The target is an HTH merR-type domain-containing protein from Pseudomonadota.

Target sequence: MSKFFKIKQASEQTGVHLETIRYYEKQGLIAPTHQQNGYRVFDENQLEQLRFIKTCRNIGLSLSNIKTLLQLQQTPNKQCNEINALAEQHLAYLDEQITELQQVKTFLMQFVGCENKTVDKCQIIQGIKEKE

Starting minibinder sequence: GEKLKKILLRRQMRREAKEMAKVLEKVYKEEEGEDEDKDDPNSPISVLRHALLEFDFLMRAFASNEELIAQHAKVQTAFEKLMEAKAAQ

The predicted pose of the binder on its target:
């Protein structure tokens, strides 16, 4: 027994914004049936796909990673190296972000240390001396 | 140097995209109740949301700064169109 949902119902039941659902169709992540009058209809499996994409997005996975995971869901007997590879790829993304943050932190530390090599940077020190 | 400048540029674009996304969500909540049965991919809300989603996925794919700059410009243009449409109401 199959139920069909219009795009607003699919959005409400999955918590995926209507425009985001349209974007996912445009990108090939989901393929709803178009009925007469051109309206999209979704079945239960497609609602589950939308929920899955939402979770993957919340974890921070890329579009490419999400496409791969959706394809793997269609091959249920293959517990595979590809899931491990995706986790490693996402860890590399996270490491890249950590590295970028560390480089910004290192750059800013140059100014916090107040080396007293420029008078303009020592205005705070000048103000402290005047209070004494 | 040059490597730090590229990193700072990417971070600036990410911050600006986040701020535009916050404005988008505010505007969308104020206009809740739009007709669900009409699909207007050219509406300012739709254009901006799709541009932001594209930018987010490019960031996750480690896209070049050139690709990010191009997509960020599309986000900025879509944001300006949304603000123009909102001001006309």
């Amino acid at each position: 027994m199959s139920k069909f949902f219009k795009i607003k119902q699919a959005s409400e039941q999955t918590g995926v914004h209507l425009e985001t659902i349209r974007y996912y169709e445009k990108q090939g992540l989901i393929a709803p049936t178009h009925q007469q009058n051109g309206y999209r209809v979704f079945d239960e499996n497609q609602l589950e796909q939308l929920r899955f994409i939402k979770t993957c997005r919340n974890i921070g996975l890329s579009l490419s990673n999400i496409k791969t995971l959706l394809q793997l869901q269609q091959t249920p007997n293959k517990q595979c190296n590809e899931i491990n590879a995706l986790a490693e790829q996402h860890l590399a993304y996270l490491d890249e972000q950590i590295t970028e943050l560390q480089q910004v932190k290192t750059f800013l530390m140059q100014f916090v240390g107040c080396e007293n090599k420029t008078v303009d940077k020592c205005q705070i020190i000048q103000g402290i001396k005047e209070k004494e | 140097g040059e490597k730090l400048k590229k990193i700072l540029l990417r971070r600036q674009m990410r911050r600006e995209a986040k701020e535009m996304a916050k404005v988008l969500e505010k505007v969308y909540k104020e206009e809740e109740g739009e007709d669900e049965d009409k699909d207007d991919p050219n509406s300012p809300i739709s254009v901006l949301r799709h541009a932001l989603l594209e930018f987010d996925f490019l960031m996750r794919a480690f896209a070049s700064n050139e690709e990010l700059i191009a997509q960020h410009a599309k986000v900025q243009t879509a944001f300006e169109k949304l603000m123009e449409a909102k001001a006309a109401q």

All structures and outcomes here are computed predictions, untested by experiment.

What would you expect the binder mutations Asp37 to Leu and Glu54 to Arg to do to binding strength, if anything?

Probably weaken it, the prediction says. In the starting binder, loop residue Asp37 rests against target Tyr39, and Glu54, in helix 2, against target Tyr23. The variant cannot be placed reliably on the target, and neither mutation can be blamed alone. The start remains the parent sequence, on which the next round builds.

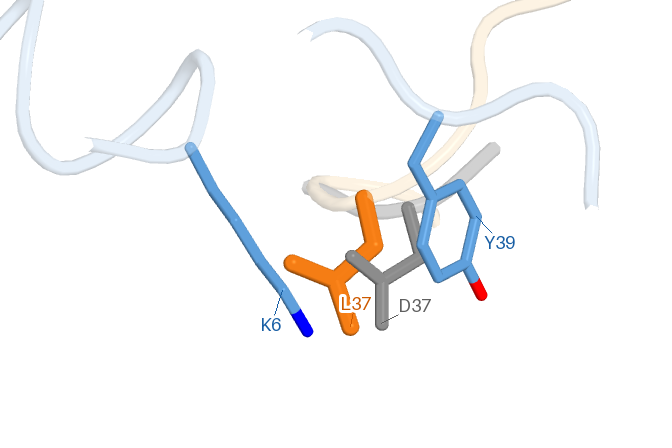
Binder Asp37 to Leu near target Lys6 and Tyr39, with the old side chain gray, the new one orange and target residues blue. In every panel, a dashed line is a polar contact in that particular model; the text follows the consensus of the predictions, so the two can differ.

Would Tyr28 to Gln together with His50 to Ser be a gain or a loss for binding?

Neither, as modelled. Binder Tyr28, in helix 1, lies against target His17, while His50, in helix 2, meets target Tyr23 and hydrogen-bonds to the backbone of target Glu19. Both replacements only graze the target. New contacts, including a hydrogen bond from binder Glu54 to target Tyr23, may compensate. Neither mutation is kept.

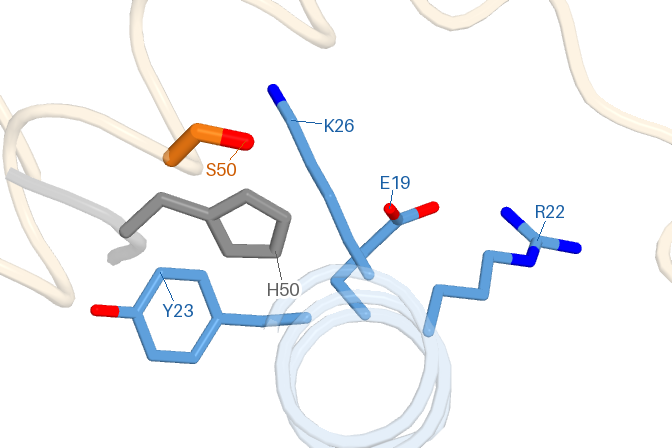
Binder His50 to Ser near target Glu19, Tyr23 and Lys26.

Is binding worse or better with Glu36 to Ser?

Neither; it is predicted to be about the same. This binder loop position trades contact with target Lys8 and Leu18 for a backbone hydrogen bond to target Arg22, apparently an even exchange. The parent sequence stands.

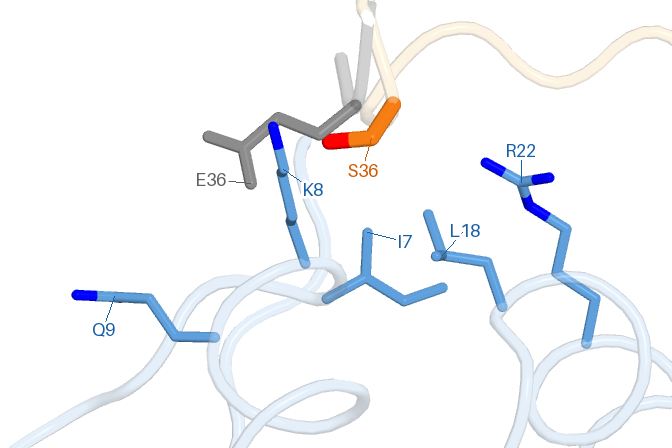
Binder Glu36 to Ser near target Lys8, Leu18 and Arg22.

Could you help me understand how Glu54 to Ile affects recognition of the target?

Predicted recognition suffers greatly. Binder Glu54 sits against target Tyr23, but with isoleucine no dependable bound arrangement emerges. A branched, nonpolar side chain may be a poor partner for the tyrosine's hydroxyl, though there are no new contacts to confirm this. Glu54 stays.

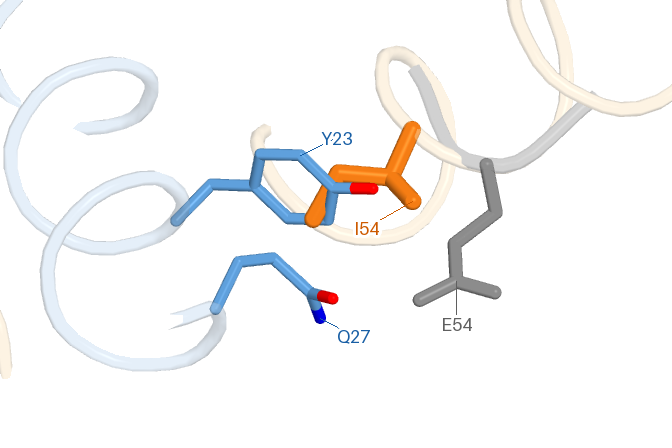
Binder Glu54 to Ile, laid onto the parent's pose, near target Tyr23 and Gln27.

Hypothetically, would Asp56 to Glu make this binder worse or better?

Better, by prediction. Both acids form a salt bridge from binder helix 2 to target Arg57. Glutamate reaches one carbon farther, which may let the charges meet with less strain. Glu56 enters the parent sequence.

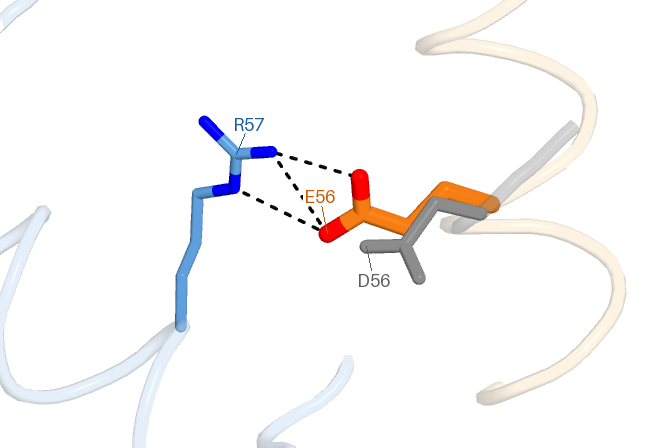
Binder Asp56 to Glu beside target Arg57.

What would you expect Arg60 to Ala to do to binding strength?

Strengthen it, according to the model. Binder Arg60, in helix 2, hydrogen-bonds to the target backbone at Arg57 and Leu61 and touches several neighbours, but it also brings its positive charge close to that of Arg57. Alanine keeps only the contact with target Ser62, while binder Glu25 and Arg49 gain contact with target His17 and Thr20, respectively. Relief from repulsion plausibly outweighs the lost bonds, and Ala60 is carried forward.

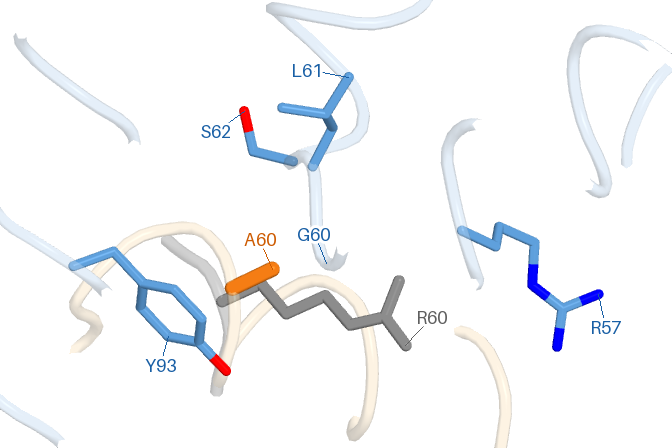
Binder Arg60 to Ala near target Arg57, Leu61 and Ser62.

Would Arg49 to Ser be a gain or a loss for binding?

A large predicted gain. Binder Arg49, in helix 2, hydrogen-bonds to target His17 and lies against His17, Glu19 and Thr20; serine touches only Glu19. Meanwhile, binder Asp37 gains contact with target Ile7, a salt bridge to target Arg22 and a hydrogen bond to the backbone of target Arg40. Removing the bulky arginine may let the loop settle closer. Ser49 joins the parent sequence.

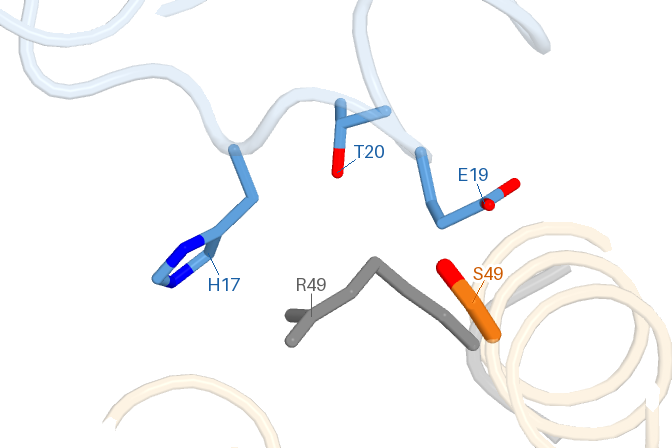
Binder Arg49 to Ser near target His17, Glu19 and Thr20.

Is binding worse or better with Glu25 to Gln plus Leu53 to Glu?

Worse, as computed. Binder position 25, in helix 1, holds no lasting contact either way. In helix 2, Leu53 nestles against target Thr20 and Tyr23. Glu53 keeps those contacts, hydrogen-bonds to Thr20 and pairs with target Arg57, but binder Glu56 loses its own bridge to Arg57, and binder Glu54 its packing on Tyr23. The new charge may disrupt its neighbours, although the mutations are not tested separately. Both are dropped.

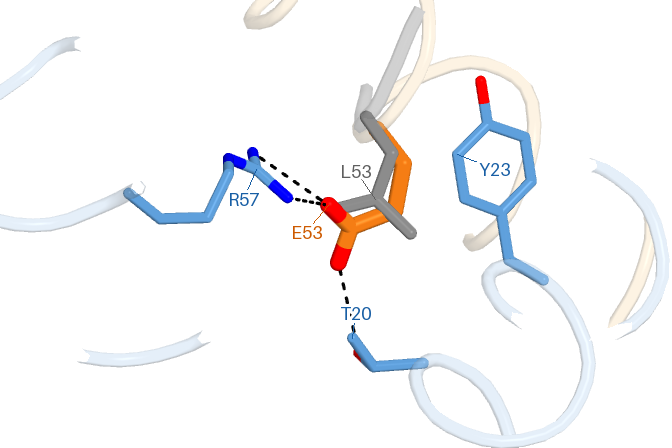
Binder Leu53 to Glu near target Thr20, Tyr23 and Arg57.

I wonder, what effect does Glu54 to Asp have on recognition?

Modelled recognition looks essentially the same. Either acid on the binder leans on target Tyr23 and hydrogen-bonds to it, so length seems to matter little here. The parent sequence is unchanged.

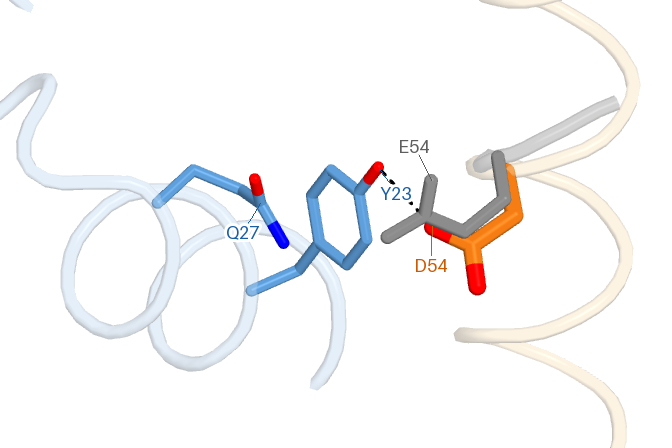
Binder Glu54 to Asp near target Tyr23 and Gln27.

Hypothetically, would Arg11 to Leu make binding worse or better?

Neither, in the prediction. Binder Arg11, in helix 1, only brushes target Leu101 and Val104, whereas leucine sits against Leu101. Binder Leu8 also takes over from Leu4 against Val104, so the nonpolar contact seems mostly rearranged. Arg11 stays.

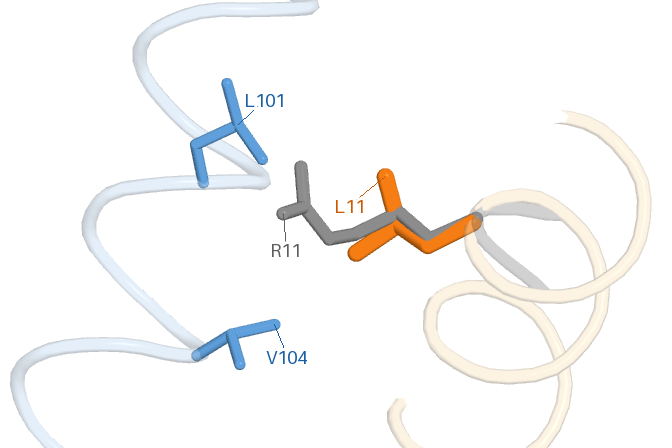
Binder Arg11 to Leu near target Leu101 and Val104.

What, if anything, should Arg14 to Asn do to binding strength?

Probably nothing, going by the model. Binder Arg14, in helix 1, just skims target Tyr93 and Gln97, and asparagine makes no persistent contact, so there appears to be little to lose. The mutation is set aside.

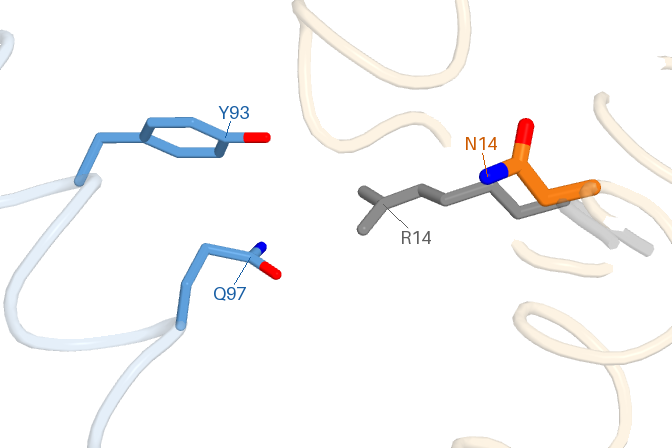
Binder Arg14 to Asn near target Tyr93 and Gln97.

Would Lys38 to Asp be a gain or a loss?

Neither one is predicted. In the binder's loop, Lys38 has only glancing contact with target Arg22 and Tyr39. Aspartate hydrogen-bonds to Tyr39, but such a bond may be worth little more than those to water that it replaces. Lys38 remains.

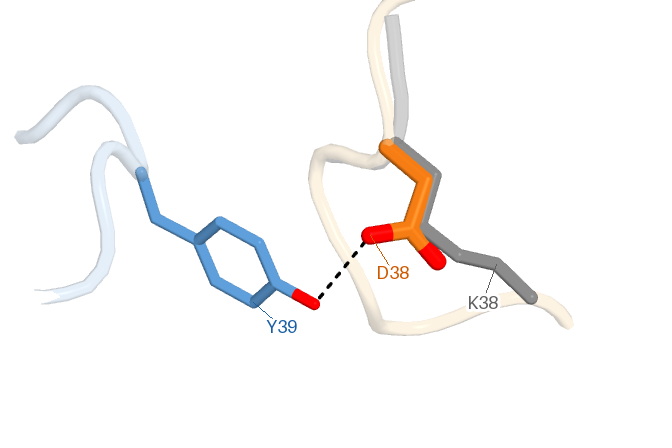
Binder Lys38 to Asp beside target Tyr39.

Is binding worse or better with Asp39 to Glu?

Neither; computed binding is about level. Binder loop residue Asp39 forms salt bridges with target Arg22 and Arg40. Glutamate keeps the bridge to Arg40 and rests against Arg22, which apparently serves as well. The parent sequence keeps Asp39.

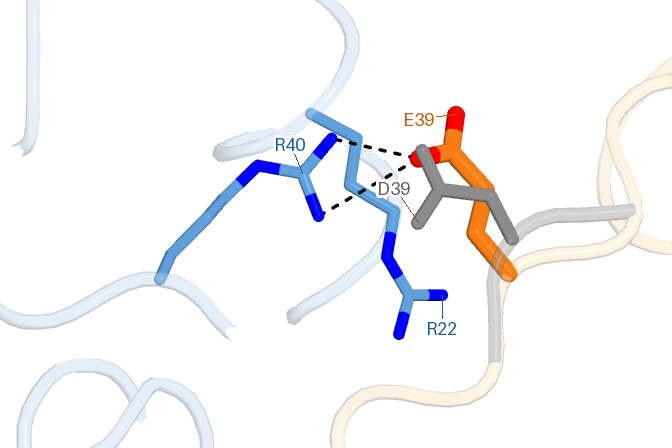
Binder Asp39 to Glu near target Arg22 and Arg40.

Could you explain what Asp37 to Glu does to recognition?

Predicted recognition hardly moves. Binder Asp37 bridges to target Arg22 and Arg40, hydrogen-bonds to the Arg40 backbone and touches target Ile7 and Tyr39. Glutamate simply lies against target Lys6 and Tyr39. The contacts do not explain why losing so much costs so little. Asp37 is retained.

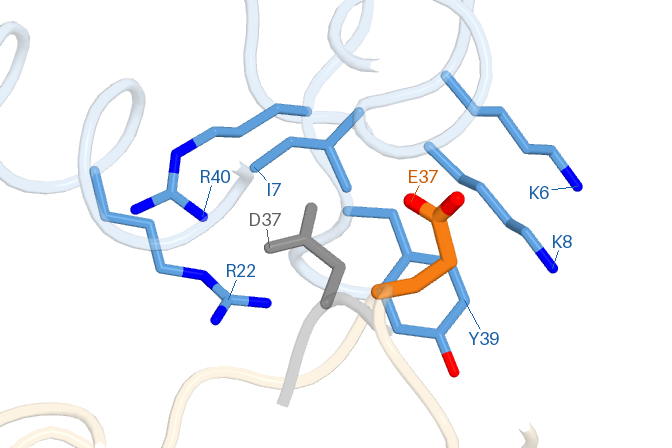
Binder Asp37 to Glu near target Lys6, Ile7, Arg22, Tyr39 and Arg40.

Would Glu56 to Asn make this binder worse or better?

Worse, the model suggests. Binder Glu56 forms a salt bridge with target Arg57, which the shorter, neutral asparagine scarcely reaches. Since aspartate, of similar size, could form that bridge, the missing charge is the likely cause. Glu56 stays.

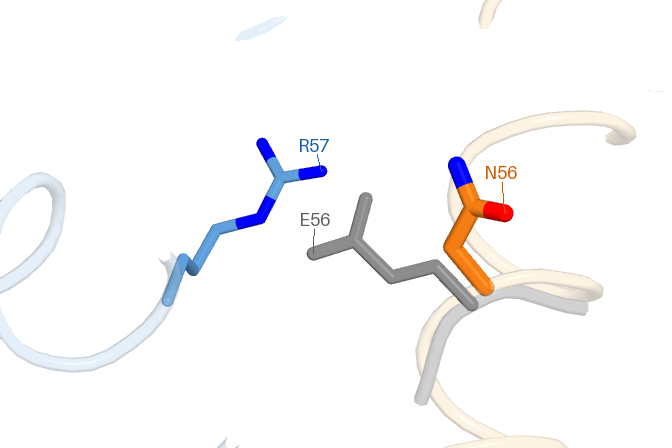
Binder Glu56 to Asn beside target Arg57.

What would you expect Glu54 to Asp combined with Phe62 to Gly to do to binding strength?

Probably strengthen it, as modelled. Binder Asp54 preserves the packing and hydrogen bond with target Tyr23. Binder loop residue Phe62 lies against target Tyr93 and Glu96, whereas glycine has no stable contact. Glu54 to Asp alone makes little difference to this same parent, which points to Gly62, by itself or in concert with Asp54. Less bulk or a more flexible loop may help, but the contacts do not show why. Both mutations enter the parent sequence.

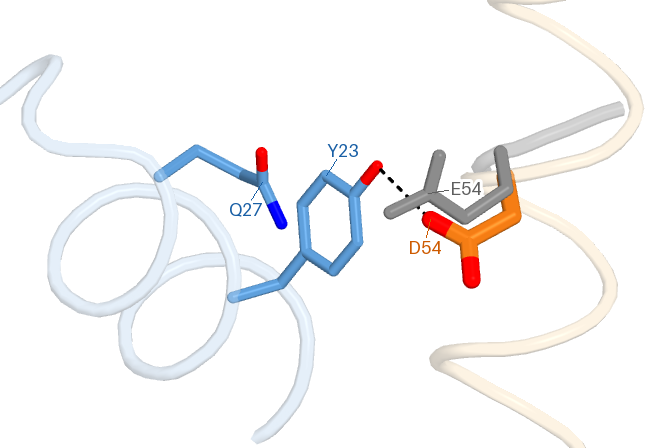
Binder Glu54 to Asp with target Tyr23 and Gln27.

Would Arg14 to Gln with Tyr28 to Ser be a gain or a loss?

Neither, by prediction. Binder helix 1 gives up the faint touch of Arg14 on target Gln97 and the contact of Tyr28 with target His17, and neither replacement engages steadily. Binder Ala60 picks up contact with target Ser62. The old side chains seem dispensable, but the parent sequence stands.

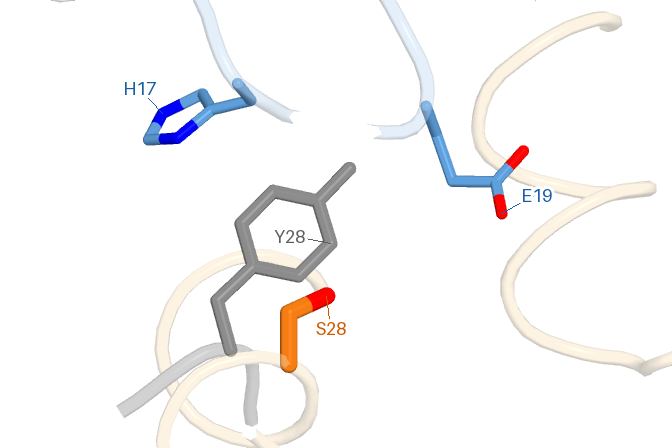
Binder Tyr28 to Ser near target His17 and Glu19.

Which design comes out best overall?

The one carrying Arg49 to Ser, Glu54 to Asp, Asp56 to Glu, Arg60 to Ala and Phe62 to Gly. It is predicted to bind far better than the start, with a confidently modelled interface.

Final sequence: GEKLKKILLRRQMRREAKEMAKVLEKVYKEEEGEDEDKDDPNSPISVLSHALLDFEFLMAAGASNEELIAQHAKVQTAFEKLMEAKAAQ

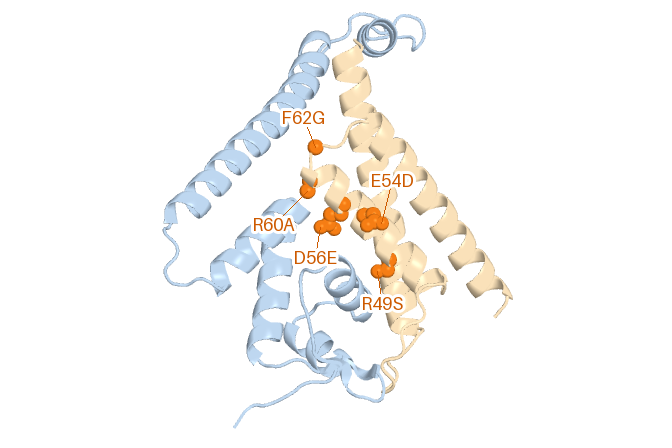
The final complex, with the target pale blue, the binder pale orange and side chains that differ from the start as orange spheres.

What does this target want from a binder?

The predictions favor an interface centred on binder helix 2. Nonpolar Leu53 covers target Thr20 and Tyr23, and Phe57 lies across target Tyr23, Arg57, Ser62, Leu63 and Ile66. Beside them, either acid at binder position 54 suits target Tyr23, and glutamate at 56 suits target Arg57. Binder Ser46 and His50 hydrogen-bond to target Glu19. Farther out, the binder's loop acids Asp37 and Asp39 pair with target Arg22 and Arg40, while its nonpolar Leu4, Ile7 and Leu8 meet the target helix from Glu100 to Phe107.

The predictions also favor small residues at binder positions 49, 60 and, alongside Asp54, 62, even though larger ones touch more of the target. They argue against isoleucine at 54, losing the charge at 56, placing a positive charge beside target Arg57 and, less certainly, putting an acid at 53.